# Substitutions in a nanobody designed against a bacterial acylphosphatase

The target was a bacterial acylphosphatase: MTAADIRTAAEIVVGGRVQGVGYRNFVERKASQLGLTGYVMNLKDGRVRVRVEGGRNVIDEFAREIEKGPPLARVEKVEIMWRPATGRFASFGTRYAEFDP

The starting nanobody, numbered sequentially along its chain, was: QVQLVESGGGLVQAGGSLRLSCAASGSISSIASRGWYRQAPGKQRELVAAIRYDGRANYADSVKGRFTISRGNAKNTVYLQMNSLSVEDTAVYYCAADRAYWPRFWGSEDDIDYWGQGTQVTVSS

Structure prediction before any mutation:
Amino acid sequence: MTAADIRTAAEIVVGGRVQGVGYRNFVERKASQLGLTGYVMNLKDGRVRVRVEGGRNVIDEFAREIEKGPPLARVEKVEIMWRPATGRFASFGTRYAEFDP
Amino acid sequence: QVQLVESGGGLVQAGGSLRLSCAASGSISSIASRGWYRQAPGKQRELVAAIRYDGRANYADSVKGRFTISRGNAKNTVYLQMNSLSVEDTAVYYCAADRAYWPRFWGSEDDIDYWGQGTQVTVSS
């Protein structure tokens, strides 16, 4: 049993030059490639929030990918809060409003 | 709430080695980085080494090649192995933990969520 077999979730908040630089599309593409579910959205304060569900090792790989970002992005600070998976997401998508999930 | 407890400090001769330990307890599932800072008398507290939740480590230039940060098997403990010590390494060493990590080595002590009480390391010449 590897850590990839353990289903979990993370709330990830990314700070830096991460809005207006194609970052949400980059995140969505990486999450889809890795088979993760959840969402990515811009926050009013200039940060980006990511909710992701999947295997722990897969989420760890995802986090390393999104800290790179697309060419115009500059990721400076990453917060991660681990949570139980809910199973509520069928895919990974971009969210455009600050709804309480 | 996270509590951090350092151990392993003491007096050592120049050229010697010490290993510091930091045990964490409490709500550690949200911790994304662990590290060591140090403060010499009359100086600002400075980052020495940090280790991310995924095991990657960063070091201050002044200790690179001499110090190693690592995690214990239980994940609740981090260590700082300090080799080839000199008098300039004399300081109080603080364990630190935070919900964030910084892919670029630019985080300041003002961003740190949790601190230990500190342990004195004194290097005699």
């Amino acid at each position: 049993m590897t850590a990839a077999d353990i289903r979990t979730a993370a709330e990830i908040v990314v700070g830096g030059r991460v809005q207006g630089v194609g970052y949400r599309n980059f995140v969505e593409r990486k999450a889809s490639q890795l088979g993760l579910t959840g969402y990515v959205m811009n926050l009013k304060d200039g940060r980006v929030r990511v909710r992701v569900e999947g295997g722990r090792n897969v989420i760890d790989e995802f986090a390393r990918e999104i800290e790179k970002g697309p060419p115009l992005a500059r990721v400076e600070k990453v917060e991660i809060m681990w949570r139980p998976a809910t199973g509520r997401f069928a895919s990974f998508g971009t969210r455009y409003a600050e709804f309480d999930p | 709430q996270v509590q951090l407890v350092e151990s392993g400090g003491g007096l050592v001769q120049a050229g010697g080695s010490l290993r510091l330990s930091c045990a964490a307890s409490g709500s550690i599932s949200s911790i994304a980085s662990r590290g060591w800072y140090r403060q010499a008398p009359g100086k600002q507290r400075e980052l020495v080494a940090a280790i991310r939740y995924d095991g990657r480590a960063n070091y201050a230039d002044s200790v690179k090649g001499r110090f190693t940060i690592s995690r214990g098997n239980a994940k609740n403990t981090v260590y700082l192995q300090m080799n080839s010590l000199s008098v300039e390494d004399t300081a109080v060493y603080y364990c630190a933990a935070d919900r964030a990590y910084w892919p670029r080595f630019w985080g300041s002590e003002d961003d740190i969520d949790y601190w230990g009480q500190g342990t004195q390391v004194t290097v005699s010449s």

Binding was never measured, and every structure and outcome described here is a computed prediction.

Round 1. The first substitutions were Y101->D + R104->K, in the binder's CDR3. Y101 had hydrogen-bonded to target E67, paired backbones with V78 and rested on V78 and I80, while R104 lay against the like-charged target R74. Against the starting design, the variant lost heavily on predicted binding. No reliable pose emerged, perhaps because aspartate replaced a ring with negative charge near target E67.

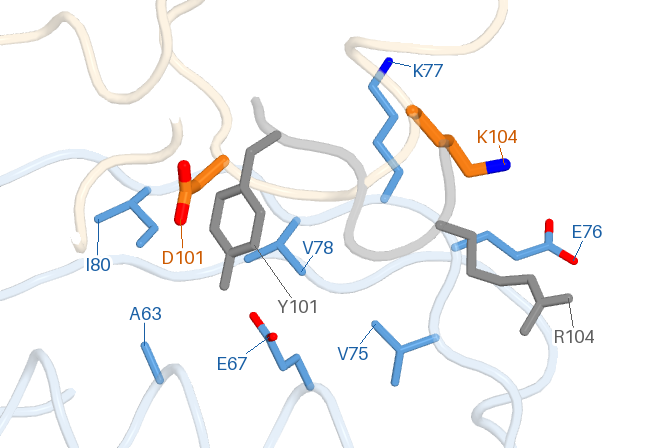
Y101->D + R104->K overlaid on the earlier pose, with old side chains gray, new ones orange and target residues, including E67, V78 and I80, blue. These views use one predicted model apiece and draw its polar contacts as dashes; the text goes by what most predictions agree on, which may be fewer bonds.

Round 2. S29->N changed a CDR1 serine that only grazed target W82. Predicted binding improved, and the variant became the running best. N29 brushed target I80 and W82, too lightly to explain the gain.

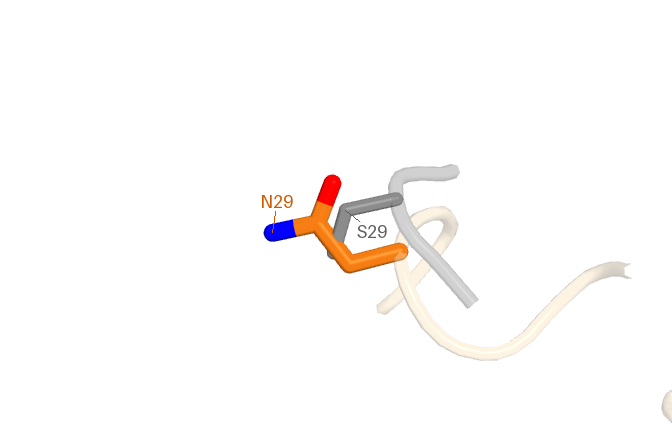
Close-up of S29->N.

Round 3. P103->V + F105->K altered CDR3, where P103 had rested on target E67 and V78, and F105 on target E76. The modelled binder gripped better, and both substitutions were kept. V103 contacted target E67, V75 and E76 and paired backbones with E76, while K105 made no lasting contact. Binder N29 gained a backbone hydrogen bond with target W82, W102 reached target E76, and R104 bonded to the backbone of target V75, although Y101 left target I80. Valine's backbone NH, which proline lacks, may have extended the pairing along the target strand, but neither substitution was tested alone.

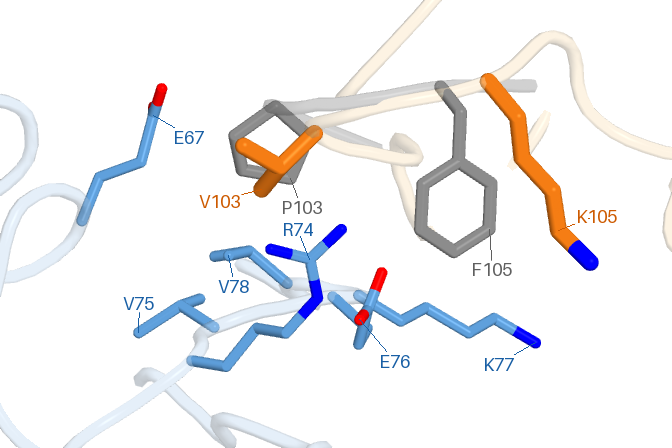
P103->V + F105->K beside target E67 and R74 to V78.

Round 4. D113->N neutralized a CDR3 residue with no stable target contact. The variant was predicted to bind about as strongly and was not kept. N113 also stayed clear of the target, suggesting that this charge mattered little.

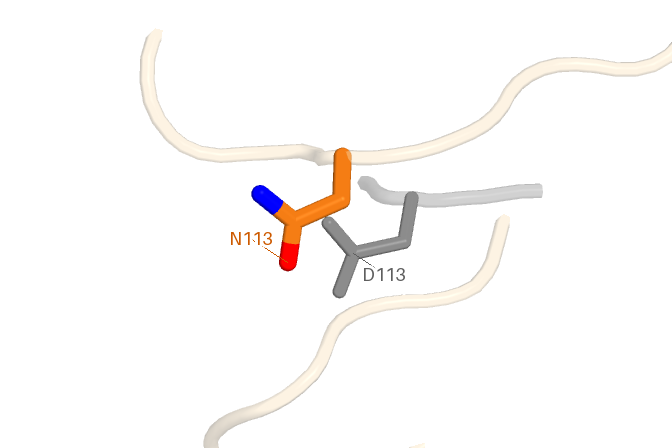
Close-up of D113->N.

Round 5. Y101->E + R104->E replaced the tyrosine bonded to target E67 and V78 and the arginine contacting target R74 and V75. Computed affinity fell far below that of the running best. The binder could not be placed reliably. Glutamate at 104 might have complemented target R74, but any benefit was plausibly outweighed by losing the ring and adding acids near target E67 and E76.

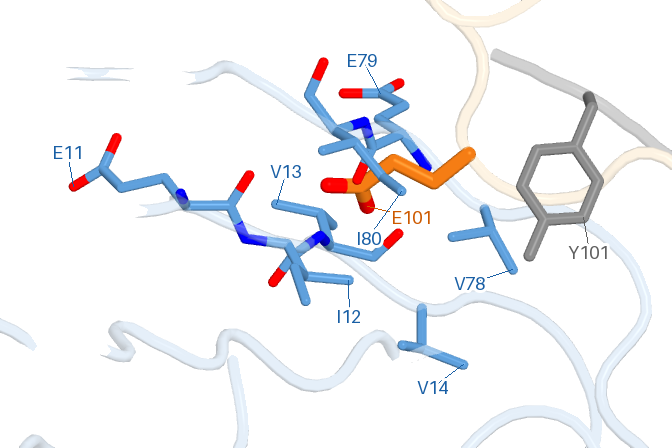
Y101->E overlaid on the earlier pose, with target E11 to V14 and V78 to I80.

Round 6. Y101->Q + V103->I changed the residues that paired backbones with target V78 and E76, respectively. Against the running best, the pair lost badly on predicted binding. No dependable complex formed. Glutamine is neutral and can hydrogen-bond, which suggested that the tyrosine ring itself mattered, although the larger isoleucine may have contributed.

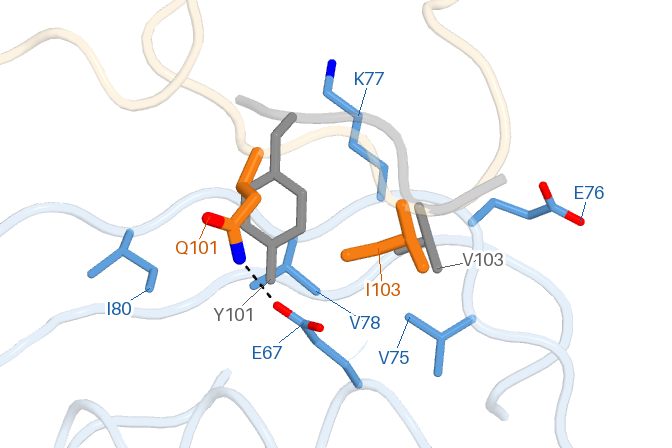
Y101->Q + V103->I among target E67, V75 to V78 and I80.

Round 7. V103->P + W106->F replaced the valine lying against target E67, V75 and E76, and a tryptophan without persistent target contact. Modelled in complex, the variant was a weaker binder. P103 returned to target E67 and V78 without the backbone bond to E76, while binder W102 lost target E76 and R104 lost target V75. This reversal supported the backbone explanation of round 3, though F106, still off the interface, could have acted indirectly.

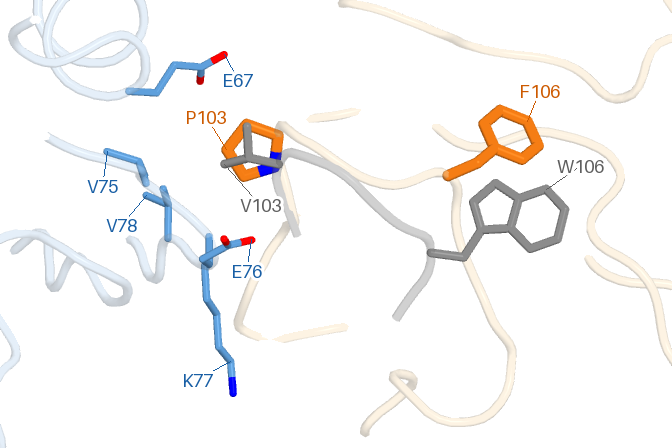
V103->P + W106->F with target E67 and V75 to V78.

Round 8. R99->H + W102->E exchanged an arginine that skimmed target V78, E79 and I80 and a tryptophan that covered target E76 and K77. Predicted binding was greatly reduced. No trustworthy pose remained, possibly because a broad ring gave way to an acid beside target E76.

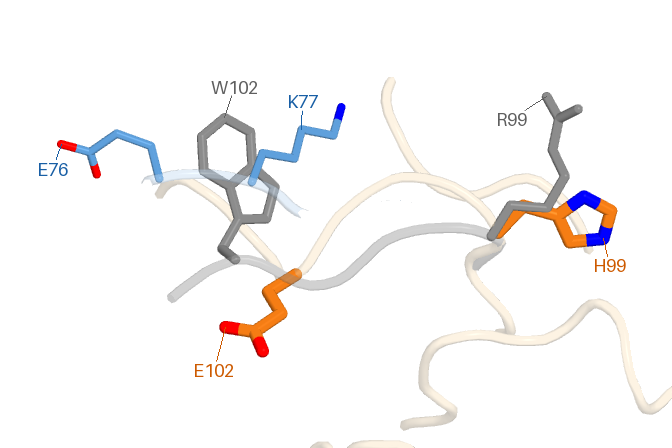
R99->H + W102->E overlaid on the earlier pose, with target E76 and K77.

Round 9. Y101->M + R104->Y replaced the tyrosine at target E67 and V78 and the arginine at target R74 and V75. The binder was predicted to grip far worse. Its placement was uncertain. Methionine is hydrophobic but has neither ring nor hydroxyl, so hydrophobicity alone may not suffice at 101, although R104 was lost too.

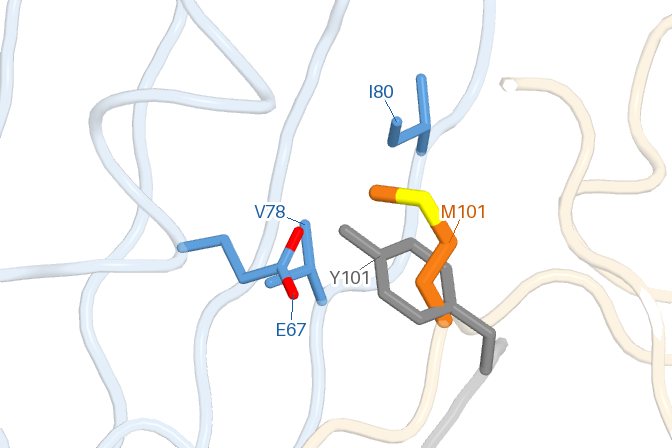
Y101->M near target E67, V78 and I80.

Round 10. A32->I + Y53->L changed a CDR1 alanine that grazed target I80 and a CDR2 tyrosine seated on target I80 and W82. The variant was expected to bind much less strongly. I32 met target E79 and I80, but L53 kept only W82, and binder R52 lost its salt bridge to target E67. Leucine may have covered the hydrophobic patch poorly, or isoleucine may have displaced CDR2.

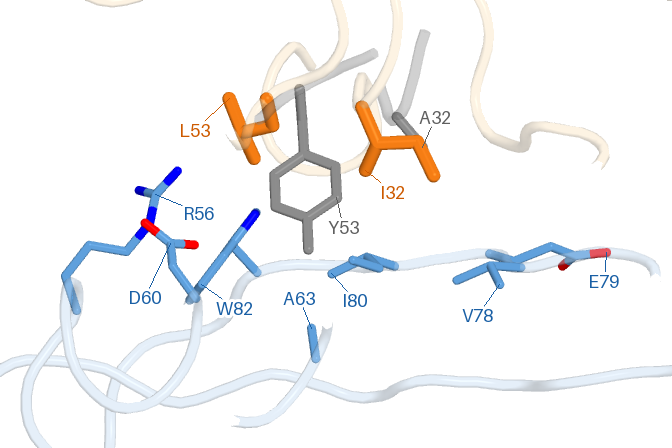
A32->I + Y53->L with target residues including E79, I80 and W82.

Round 11. N29->M + Y101->Q altered the asparagine backbone-bonded to target W82 and the tyrosine bonded to target E67 and V78. In silico, affinity declined steeply from the running best. No credible pose was found. Glutamine at 101 had now given this result with two different partners, making it the likelier cause.

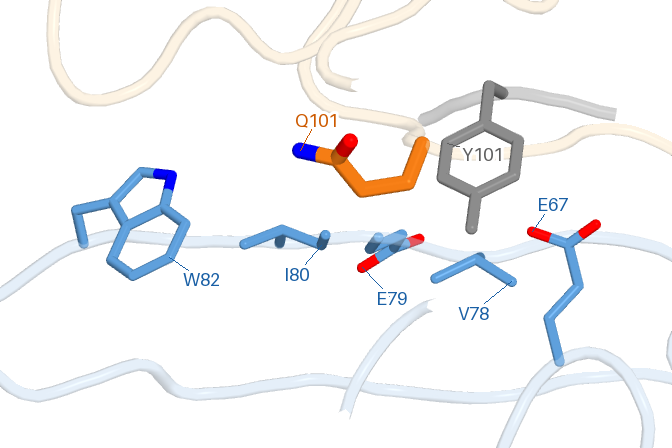
Y101->Q overlaid on the earlier pose, with target E67, V78 to I80 and W82.

Round 12. R52->H + A100->I replaced the arginine salt-bridged to target E67 and the alanine tucked against target K77 and E79. As modelled, the variant was a far weaker binder. H52 made no stable contact, I100 kept only target E79, and binder W102 and R104 lost target E76 and V75, respectively. Binder Y53 and D54 reached target A63 and D60, while binder R71 neared the like-charged target R56. The missing bridge or the added bulk may have shifted the binder.

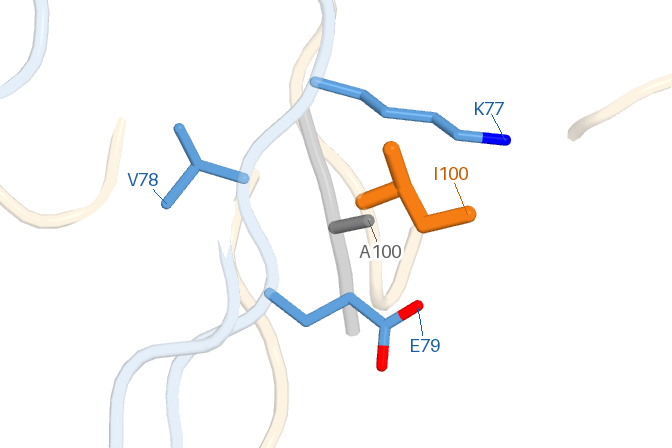
A100->I beside target K77, V78 and E79.

Round 13. N29->Y + Y53->M changed two contacts with target W82: the backbone bond of N29 and the ring of Y53, which also covered target I80. Against the running best, the pair lost on computed binding by a wide margin. Y29 kept the bond and leaned on target W82, but M53 merely brushed target R56. Like charges approached, binder D54 to target E67 and binder R71 to target R56. As in round 10, losing the ring at 53 was a plausible cause.

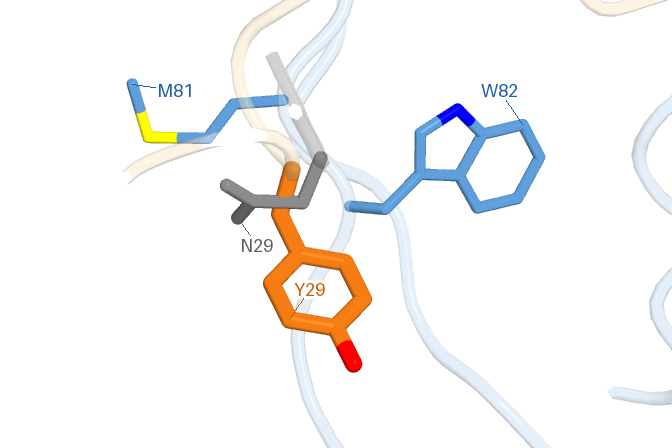
N29->Y beside target M81 and W82.

Round 14. R52->T + V103->P replaced the arginine bridging to target E67 and the valine paired with target E76. Predicted binding was reduced. T52 held no lasting contact, P103 again lay on target E67 and V78, and binder W102 lost target E76. Both the missing salt bridge and the missing backbone bond could have contributed.

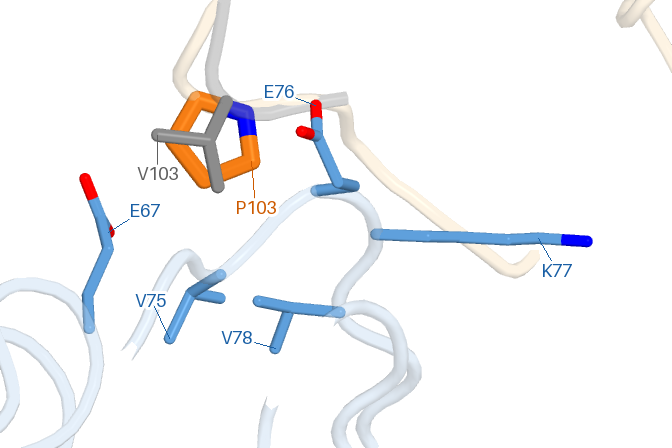
V103->P with target E67 and V75 to V78.

Round 15. W102->H + V103->Y changed neighbours that together covered target E67 and V75 to K77. The modelled binder gripped far worse. It found no reliable position, perhaps because tyrosine overfilled the valine's space while histidine offered less surface than tryptophan.

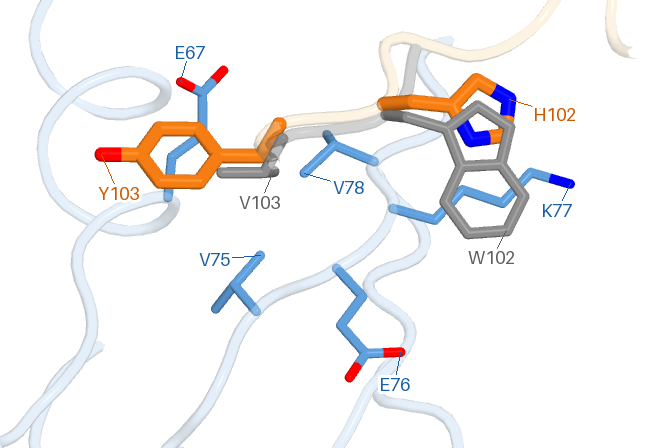
W102->H + V103->Y with target E67 and V75 to V78.

Round 16. S30->E + D54->G replaced a serine resting on target M81 and an aspartate in slight contact with target R64. The variant was predicted to bind much less strongly. E30 still met target M81, G54 made no stable contact, and binder Y53 gained a hydrogen bond to target D60. These contacts did not explain so large a loss, though glycine may have loosened CDR2.

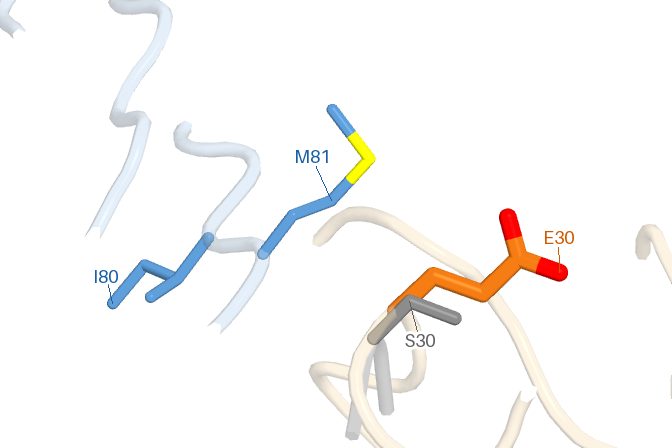
S30->E beside target I80 and M81.

Round 17. W102->Q, made alone, replaced the tryptophan lying across target E76 and K77. Computed affinity declined relative to the running best. Q102 only skimmed those residues, and new contacts from binder Y53 to target D60 and A63 did not compensate. The broad indole probably suited the aliphatic portions of the two charged side chains.

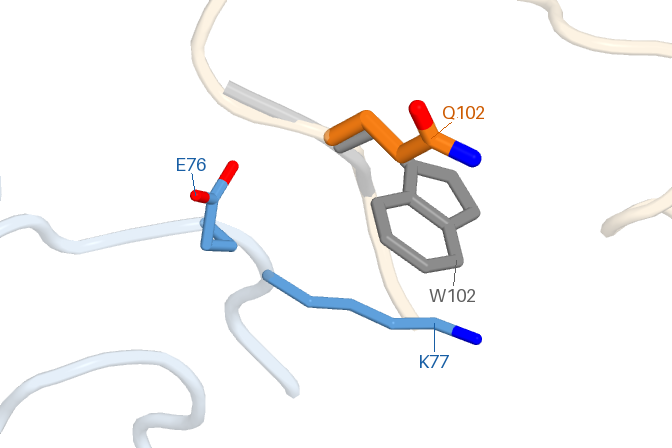
W102->Q beside target E76 and K77.

Round 18. E109->P + I112->V changed two CDR3 residues without stable target contacts. Modelled with the target, the variant was a stronger binder, and it became the running best. Neither new residue engaged the target, so their contacts did not explain the gain. Proline may have stiffened the loop, or removing an acid may have suited this glutamate-rich site.

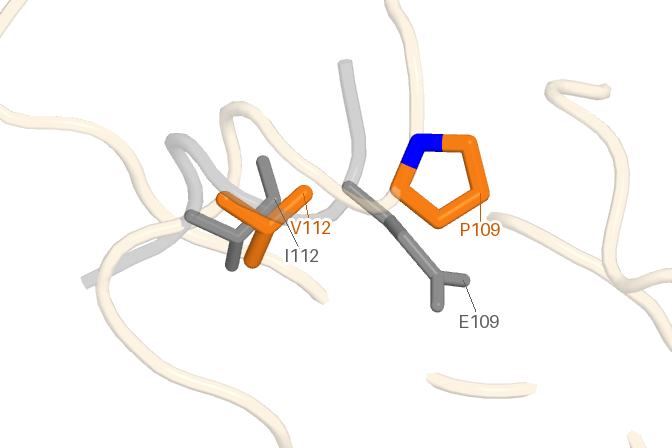
Close-up of E109->P + I112->V.

The best design overall carried S29->N + P103->V + F105->K + E109->P + I112->V: QVQLVESGGGLVQAGGSLRLSCAASGSINSIASRGWYRQAPGKQRELVAAIRYDGRANYADSVKGRFTISRGNAKNTVYLQMNSLSVEDTAVYYCAADRAYWVRKWGSPDDVDYWGQGTQVTVSS

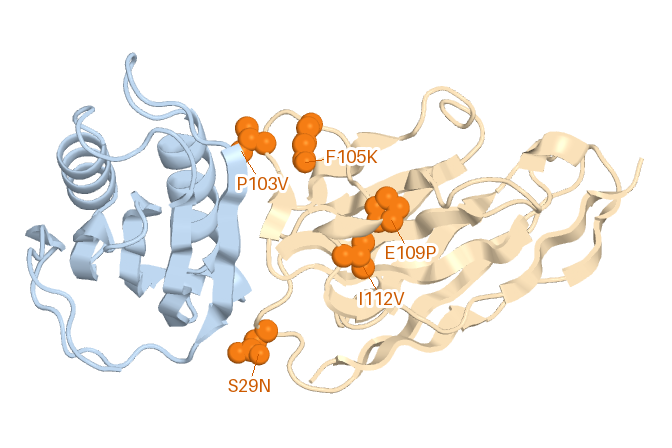
The final complex, with the target pale blue, the binder pale orange and side chains differing from the start as orange spheres.

This design was predicted to bind far better than the start, with moderate confidence in its interface. The predictions favored a CDR3 running along the target's E76 to W82 strand, with a small A100, an aromatic Y101 bonded to target E67 and V78, a broad W102 over target E76 and K77, and a compact V103 able to pair backbones with target E76. Binder R104 reached the backbone of target V75 despite the nearby positive charge. In CDR2, they favored an aromatic Y53 on target A63, I80 and W82, flanked by R52 and D54 in salt bridges with target E67 and R64. In CDR1, N29 hydrogen-bonded to target W82 and S30 rested on target M81.

The predictions disfavored variants that gave up the rings at binder positions 53, 101 or 102, put acids at 101 or 102, placed proline or larger residues at 103, or removed the charges at 52 or 54. Among the favored residues, only N29 and W102 were supported by single substitutions, and the rest were inferred from paired changes and modelled contacts.